The binder covered a largely nonpolar, mostly helical surface of an AraC family transcriptional regulator from Cohnella, with leucine and aromatic side chains bordered by polar ones. All structures and effects on binding described here were predicted by computation, and none was measured.

Target sequence: MQQHYAESLTVSALASRFHFSPDYLTRLMKQTTGLAPSVLIAQYRMNKAKHLLVHTNDAIQQISRETGYPDIAVFSRTFKKHTGQSPTLYRQEQWGGGARLREKKPK

Starting binder sequence: NLPSKKEIKEIEKKIKILEKQAEKNAEFNPEIRKILKKIIKRIKKKAKKNPKRAKQLIHLFGFVLFINQ

Predicted structure:
Amino acid sequence: MQQHYAESLTVSALASRFHFSPDYLTRLMKQTTGLAPSVLIAQYRMNKAKHLLVHTNDAIQQISRETGYPDIAVFSRTFKKHTGQSPTLYRQEQWGGGARLREKKPK
Amino acid sequence: NLPSKKEIKEIEKKIKILEKQAEKNAEFNPEIRKILKKIIKRIKKKAKKNPKRAKQLIHLFGFVLFINQ
Repeated sequence: MQQHYAESLTVSALASRFHFSPDYLTRLMKQTTGLAPSVLIAQYRMNKAKHLLVHTNDAIQQISRETGYPDIAVFSRTFKKHTGQSPTLYRQEQWGGGARLREKKPK
Repeated sequence: NLPSKKEIKEIEKKIKILEKQAEKNAEFNPEIRKILKKIIKRIKKKAKKNPKRAKQLIHLFGFVLFINQ
């Protein structure tokens, strides 16, 4: 069985794409912005996860994989750190609050 | 290694393009807009004195823009 490789959003893969060694990208970004590249990648992944949680019925484990977290425990901790809520609770609060039909436009 | 006038002009032209790209992205990501603007400010500081560093910062801008598409 061939596994489908999702594009890696790691510091190493992105550094190579933009013609940096990973160490140099990290140093340059910290010097310039005060942030490590991993902080921005995590924020991007978490914003994508929020969208998927609200606008799809995808399982939490599937969203974890689609946002670049093969380990759902790491995903859940990181998501809670970013938003203050577990992925399950975040989805429940966005959907729960009454008998509400889901949107008819999937995203 | 003193930079040529041509090299400096090319960096300054690129800065204008990066400013437009940062404003376009800011419609959806205000925190990213701040980061992109900070990089542009640094590029402007380095453009005449250290164009190699300015070019590296242009690549950094590209990295930040890419992960926020």

In the starting model, helix 3 of the binder lay across target Leu14, Phe18, Leu25, Leu28, Met29 and Leu40, while helix 2 met target Thr32 and Thr33. Each round made substitutions in the parent, the best binder up to that point, and was compared with it.

## Round 1

V64L+I67V was predicted to be strongly damaging. Binder Val64 and Ile67, both in helix 3, had rested against target Leu40, and the variant could not be placed reliably on the target. Enlarging one side chain while shortening the other may have spoiled the fit around that leucine.

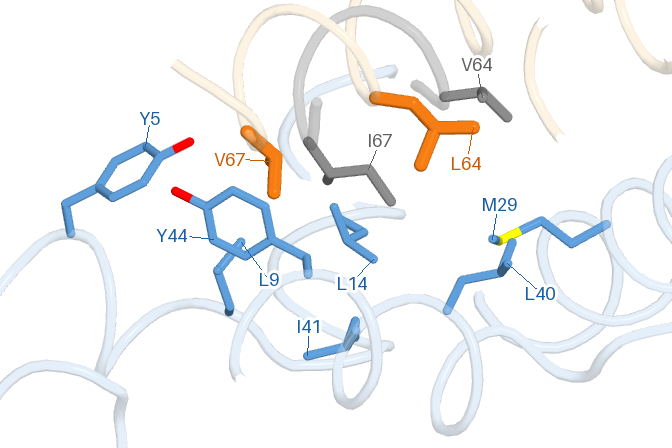
I67V and V64L near target Leu14, Leu40 and Tyr44, with old side chains gray, new ones orange and target residues blue. In every panel, a dashed line is a polar contact in that particular model; the text follows the consensus of the predictions, so the two can differ.

## Round 2

I39F+F66L was predicted to be damaging. In binder helix 2, Phe39 kept target Thr32 but not Thr33. In helix 3, Leu66 made no lasting contact where phenylalanine had covered target Leu14, Arg17 and Phe18, perhaps because it lacked the ring's reach. The binder also shifted, losing its hydrogen bond from Gln56 to target Tyr24.

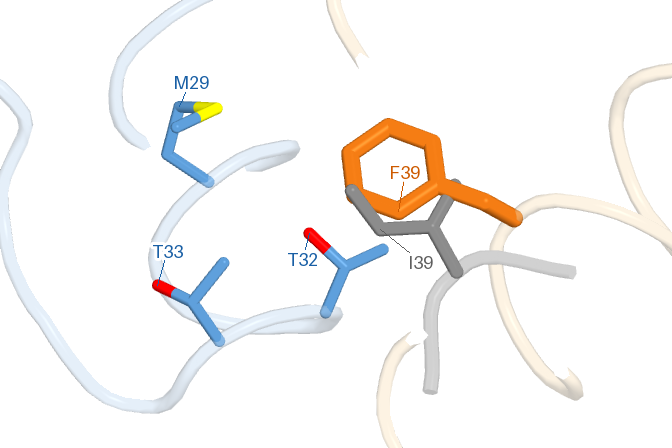
I39F beside target Met29, Thr32 and Thr33.

## Round 3

For I35L+L60I, the predicted effect was severely damaging. Binder Ile35 in helix 2 had touched target Thr33, and Leu60 in helix 3 had sat against target Leu28, Met29 and Thr32. No dependable binding mode remained. Both substitutions preserved size and hydrophobicity, suggesting that side-chain branching mattered at one or both sites.

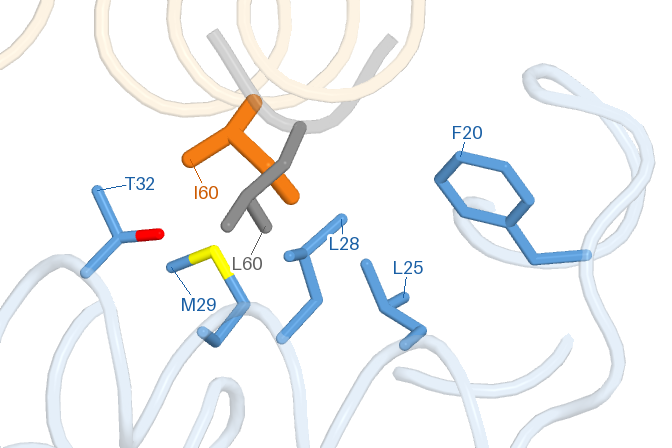
L60I among target Leu25, Leu28, Met29 and Thr32.

## Round 4

The pair E31S+F66V was damaging in the prediction. Binder position 31, in helix 2, had no persistent target contact as glutamate or serine. Val66 only grazed target Phe18 and Tyr44, giving up the ring's contacts with Leu14 and Arg17. That lost nonpolar cover was the likelier cause.

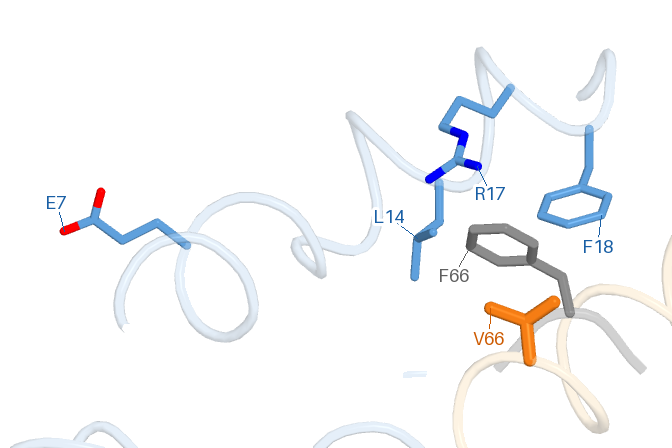
F66V near target Leu14, Arg17 and Phe18.

## Round 5

I32V+F66L was predicted to be highly damaging. Binder Ile32, in helix 2, had only brushed target Leu40, whereas Phe66 had been well engaged. The variant had no convincing placement. F66L had fared less badly in round 2, so the accompanying substitution apparently mattered too, although the contacts did not show how.

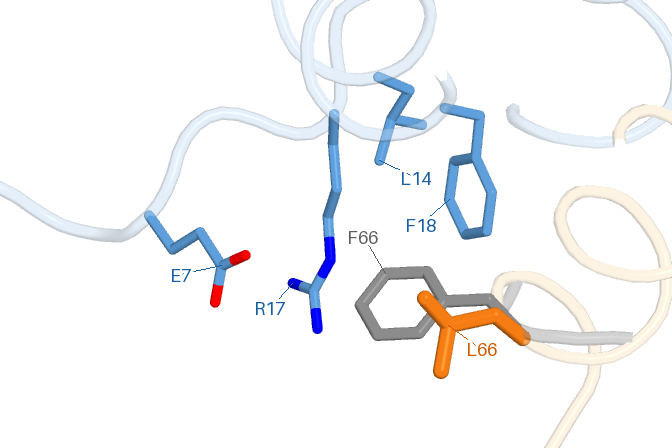
F66L near target Leu14, Arg17 and Phe18, with the variant superimposed on the earlier design's pose.

## Round 6

A damaging effect was predicted for F63I+I67T. Binder Phe63, in helix 3, had spanned target Leu14, Phe18, Leu25, Met29 and Pro37. Ile63 met only Leu14, Arg17 and Phe18, while binder Thr67 left target Leu40 for Leu9 and Tyr44. The binder moved, possibly because the shorter side chains filled the original site poorly.

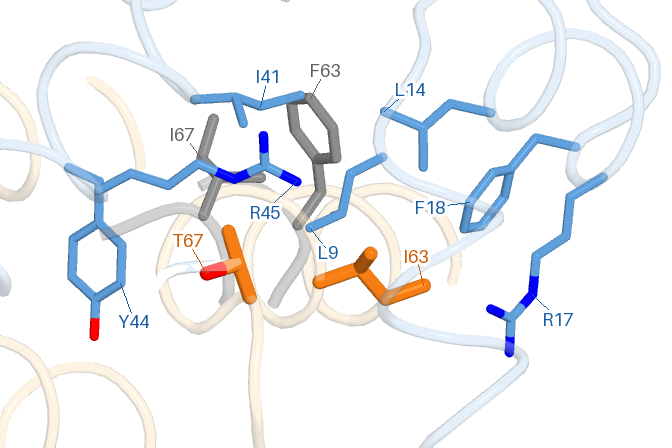
F63I and I67T near target Leu9, Leu14, Phe18 and Tyr44, with the old binder superimposed on the new pose.

## Round 7

L60Y+F63T was predicted to be very damaging. Binder Leu60 and Phe63 had together covered the nonpolar center around target Leu25, Leu28 and Met29, and no trustworthy complex was obtained without them. Tyrosine may have been too bulky at 60, or threonine too small and polar at 63.

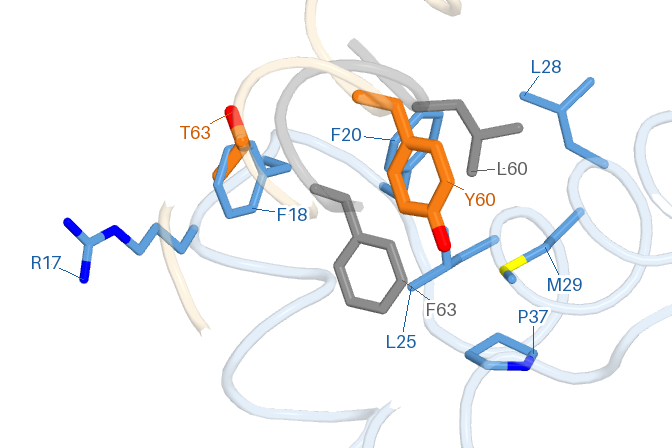
L60Y and F63T near target Phe18, Leu25, Leu28 and Met29, with the variant superimposed on the earlier design's pose.

## Round 8

E31F+F63M was predicted to be advantageous and became the parent. Binder Phe31 reached target Leu35 and Gln43, which glutamate had not engaged. Binder Met63 retained target Leu14, Phe18 and Leu25 but released Met29 and Pro37. The new ring plausibly buried more surface while flexible methionine still filled the center, though their contributions were not separated.

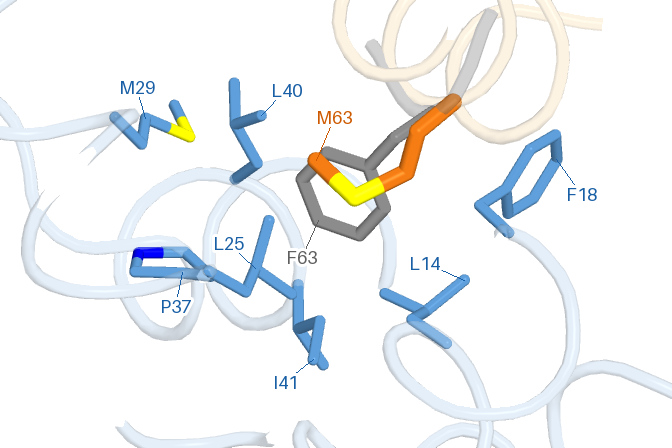
F63M among target Leu14, Phe18, Leu25 and Met29.

## Round 9

Q56A+H59R, in helix 3, was advantageous by prediction and was carried forward. Binder Ala56 stayed against target Tyr24 without glutamine's hydrogen bond. Binder Arg59 kept histidine's contact with target Phe20 and added hydrogen bonds to the backbone of Phe18 and His19. Arginine's long chain and hydrogen-bond donors suit exposed carbonyls, which may have outweighed the loss.

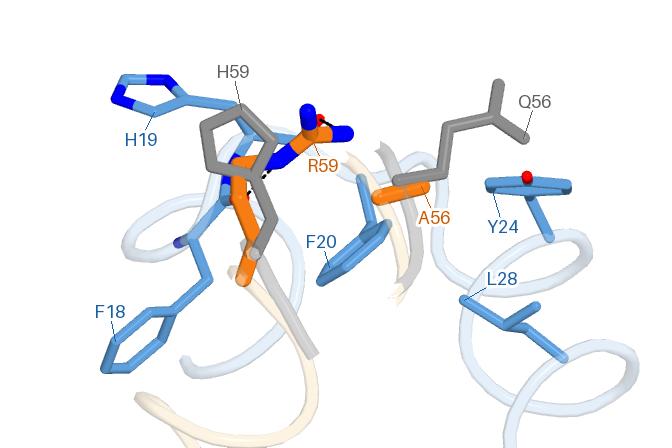
H59R and Q56A near target Phe18, His19, Phe20 and Tyr24.

## Round 10

An advantageous effect was predicted for F66Y+N68F, which gave the next parent. Binder Tyr66 preserved the ring's contacts with target Leu14, Arg17 and Phe18, and now also lay against His4, with a backbone hydrogen bond to it. At the end of helix 3, binder Asn68 had scarcely reached target Asn47, whereas Phe68 settled against Leu40, Gln43 and Tyr44. Together, the rings appeared to extend the buried surface.

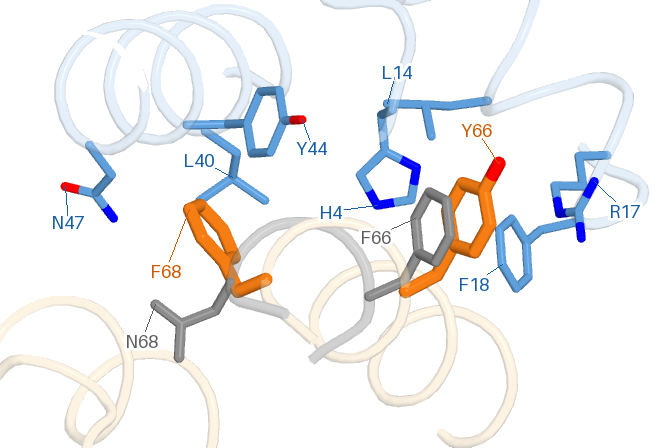
F66Y and N68F near target His4, Phe18, Leu40 and Tyr44.

## Round 11

I39L+M63A was predicted to be damaging. Binder Leu39 kept target Thr32 but lost Thr33, as did nearby binder Lys38. Ala63 still touched target Leu14 and Phe18 but fell short of Leu25, probably leaving space that methionine had filled.

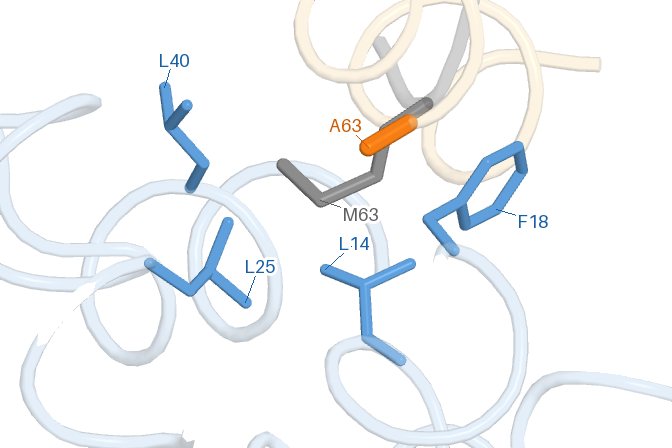
M63A near target Leu14, Phe18 and Leu25.

## Round 12

N29T+I39T was predicted to be tolerated, with no clear gain, so the parent was retained. Binder loop residue 29 lost its faint contacts with target Gln43 and Asn47. Binder Thr39 kept target Thr32 but not Thr33, and binder Leu60 picked up Thr32. This polar edge apparently did not require isoleucine at 39.

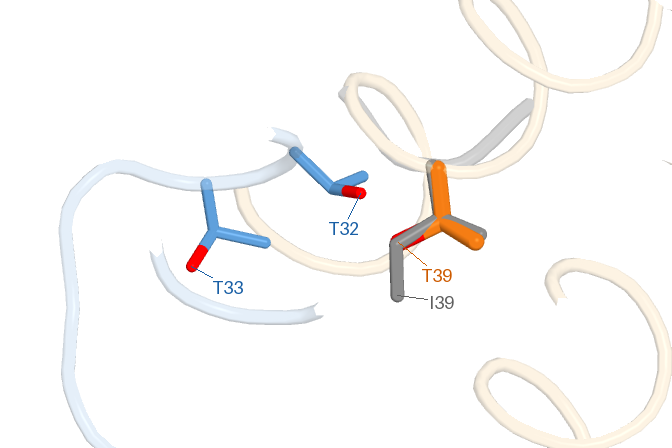
I39T beside target Thr32 and Thr33.

## Round 13

The prediction for R59Q+L60G was strongly damaging. Binder Gln59 stayed against target Phe20 but lost the hydrogen bonds to the Phe18 and His19 backbone. Gly60 hardly reached target Leu28 and Thr32, where leucine had covered Leu28 and Met29. Besides removing nonpolar contact, glycine may have destabilized the binder helix.

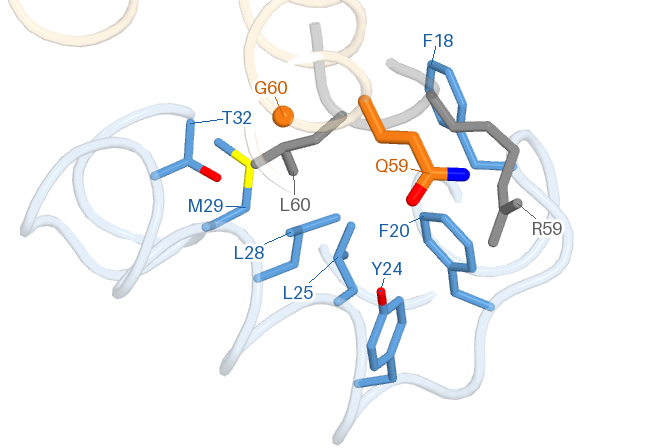
R59Q and L60G near target Phe18, Phe20, Leu28 and Met29.

## Round 14

M63R+Y66N was predicted to be severely damaging. Binder Met63 and Tyr66 had both covered target Leu14 and Phe18, and the variant yielded no credible arrangement on the target. Burying a charge there, or replacing the ring with a small amide, would be expected to weaken binding.

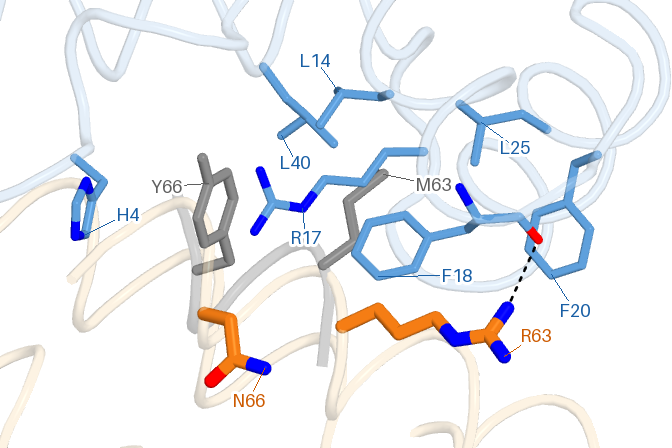
Y66N and M63R near target His4, Leu14, Phe18 and Leu25.

## Round 15

With G62A+I67W, the predicted result was highly damaging. In helix 3, binder Ala62 made firmer contact with target Phe18 than glycine had. Trp67 kept target Leu14 but exchanged Leu40 and Tyr44 for Thr10 and Ile41, and the backbone hydrogen bond to His4 disappeared. The indole may have been too large for the space isoleucine had occupied.

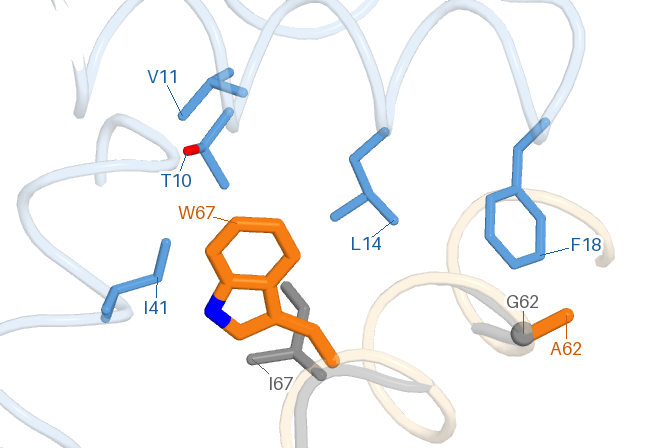
I67W and G62A near target Thr10, Leu14, Phe18 and Ile41, with the old binder superimposed on the new pose.

## Round 16

L60V+Y66E was predicted to be damaging. Binder Val60 kept target Leu28 but traded Met29 for Phe20. Binder Glu66 formed a salt bridge with target Arg17 and still touched Phe18, but lost His4 and Leu14. The exposed ion pair apparently did not make up for the reduced nonpolar contact.

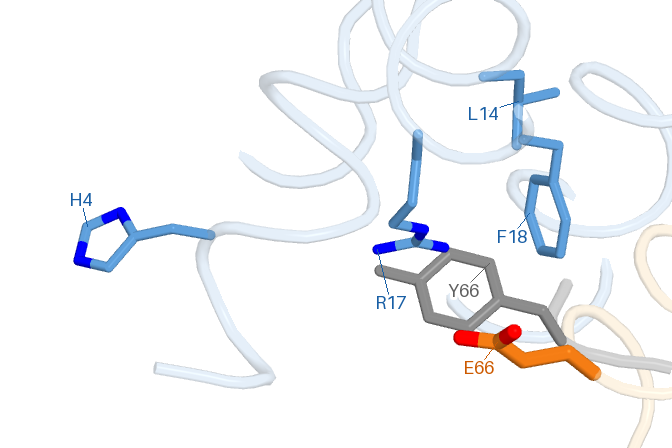
Y66E near target His4, Leu14, Arg17 and Phe18.

## Round 17

R53K+A56M, in helix 3, was tolerated in the prediction and left the parent in place. Binder Lys53 lay against target Leu28 as arginine had. Binder Met56 rested on target Tyr24, which alanine had only skimmed in this parent. The extra contact brought no clear benefit, perhaps because it lay at the rim.

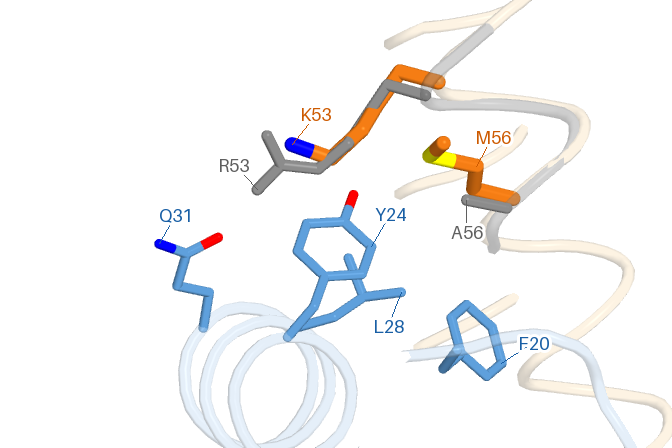
R53K and A56M near target Tyr24, Leu28 and Gln31.

## Final design

The best design came from round 10 and carried E31F+Q56A+H59R+F63M+F66Y+N68F. It was predicted to bind far better than the starting design, with a confidently modelled interface.

Final binder sequence: NLPSKKEIKEIEKKIKILEKQAEKNAEFNPFIRKILKKIIKRIKKKAKKNPKRAKALIRLFGMVLYIFQ

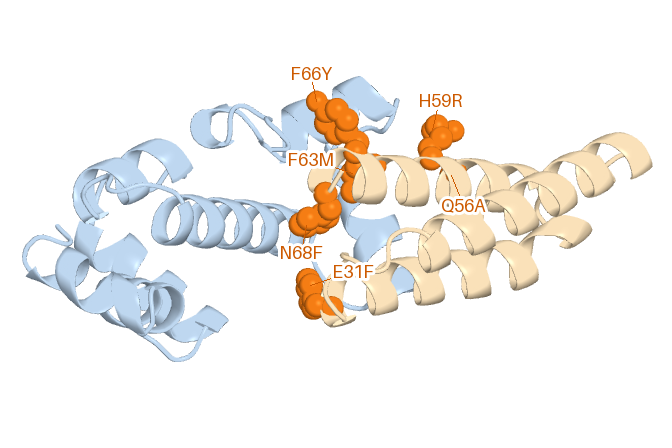
The whole final complex, with the target pale blue, the binder pale orange and side chains that differ from the start as orange spheres.

## What the predictions favor

Substitutions were always paired, so the preferences of individual positions are inferences. The predictions favored close nonpolar contact along binder helix 3: leucine at 60 against target Leu28 and Met29, methionine or the original phenylalanine at 63 against target Leu14, Phe18 and Leu25, and isoleucine at 67 against target Leu14, Leu40 and Tyr44. Position 66 suited an aromatic ring over target Leu14, Arg17 and Phe18, with tyrosine also meeting His4.

Around this center, the favored design used phenylalanines at binder positions 31 and 68 to cover target Leu40 and Gln43, and arginine at 59 to hydrogen-bond to the backbone of target Phe18 and His19. Binder positions 29, 53 and 56 accepted other side chains, and 39 accepted threonine, although pairs placing leucine or phenylalanine there fared worse.

The predictions argued against short or charged residues at binder position 63, nonaromatic residues at 66, and smaller or much larger ones at 67. Every pair that replaced binder Leu60 was predicted to be damaging, even when the replacement was isoleucine.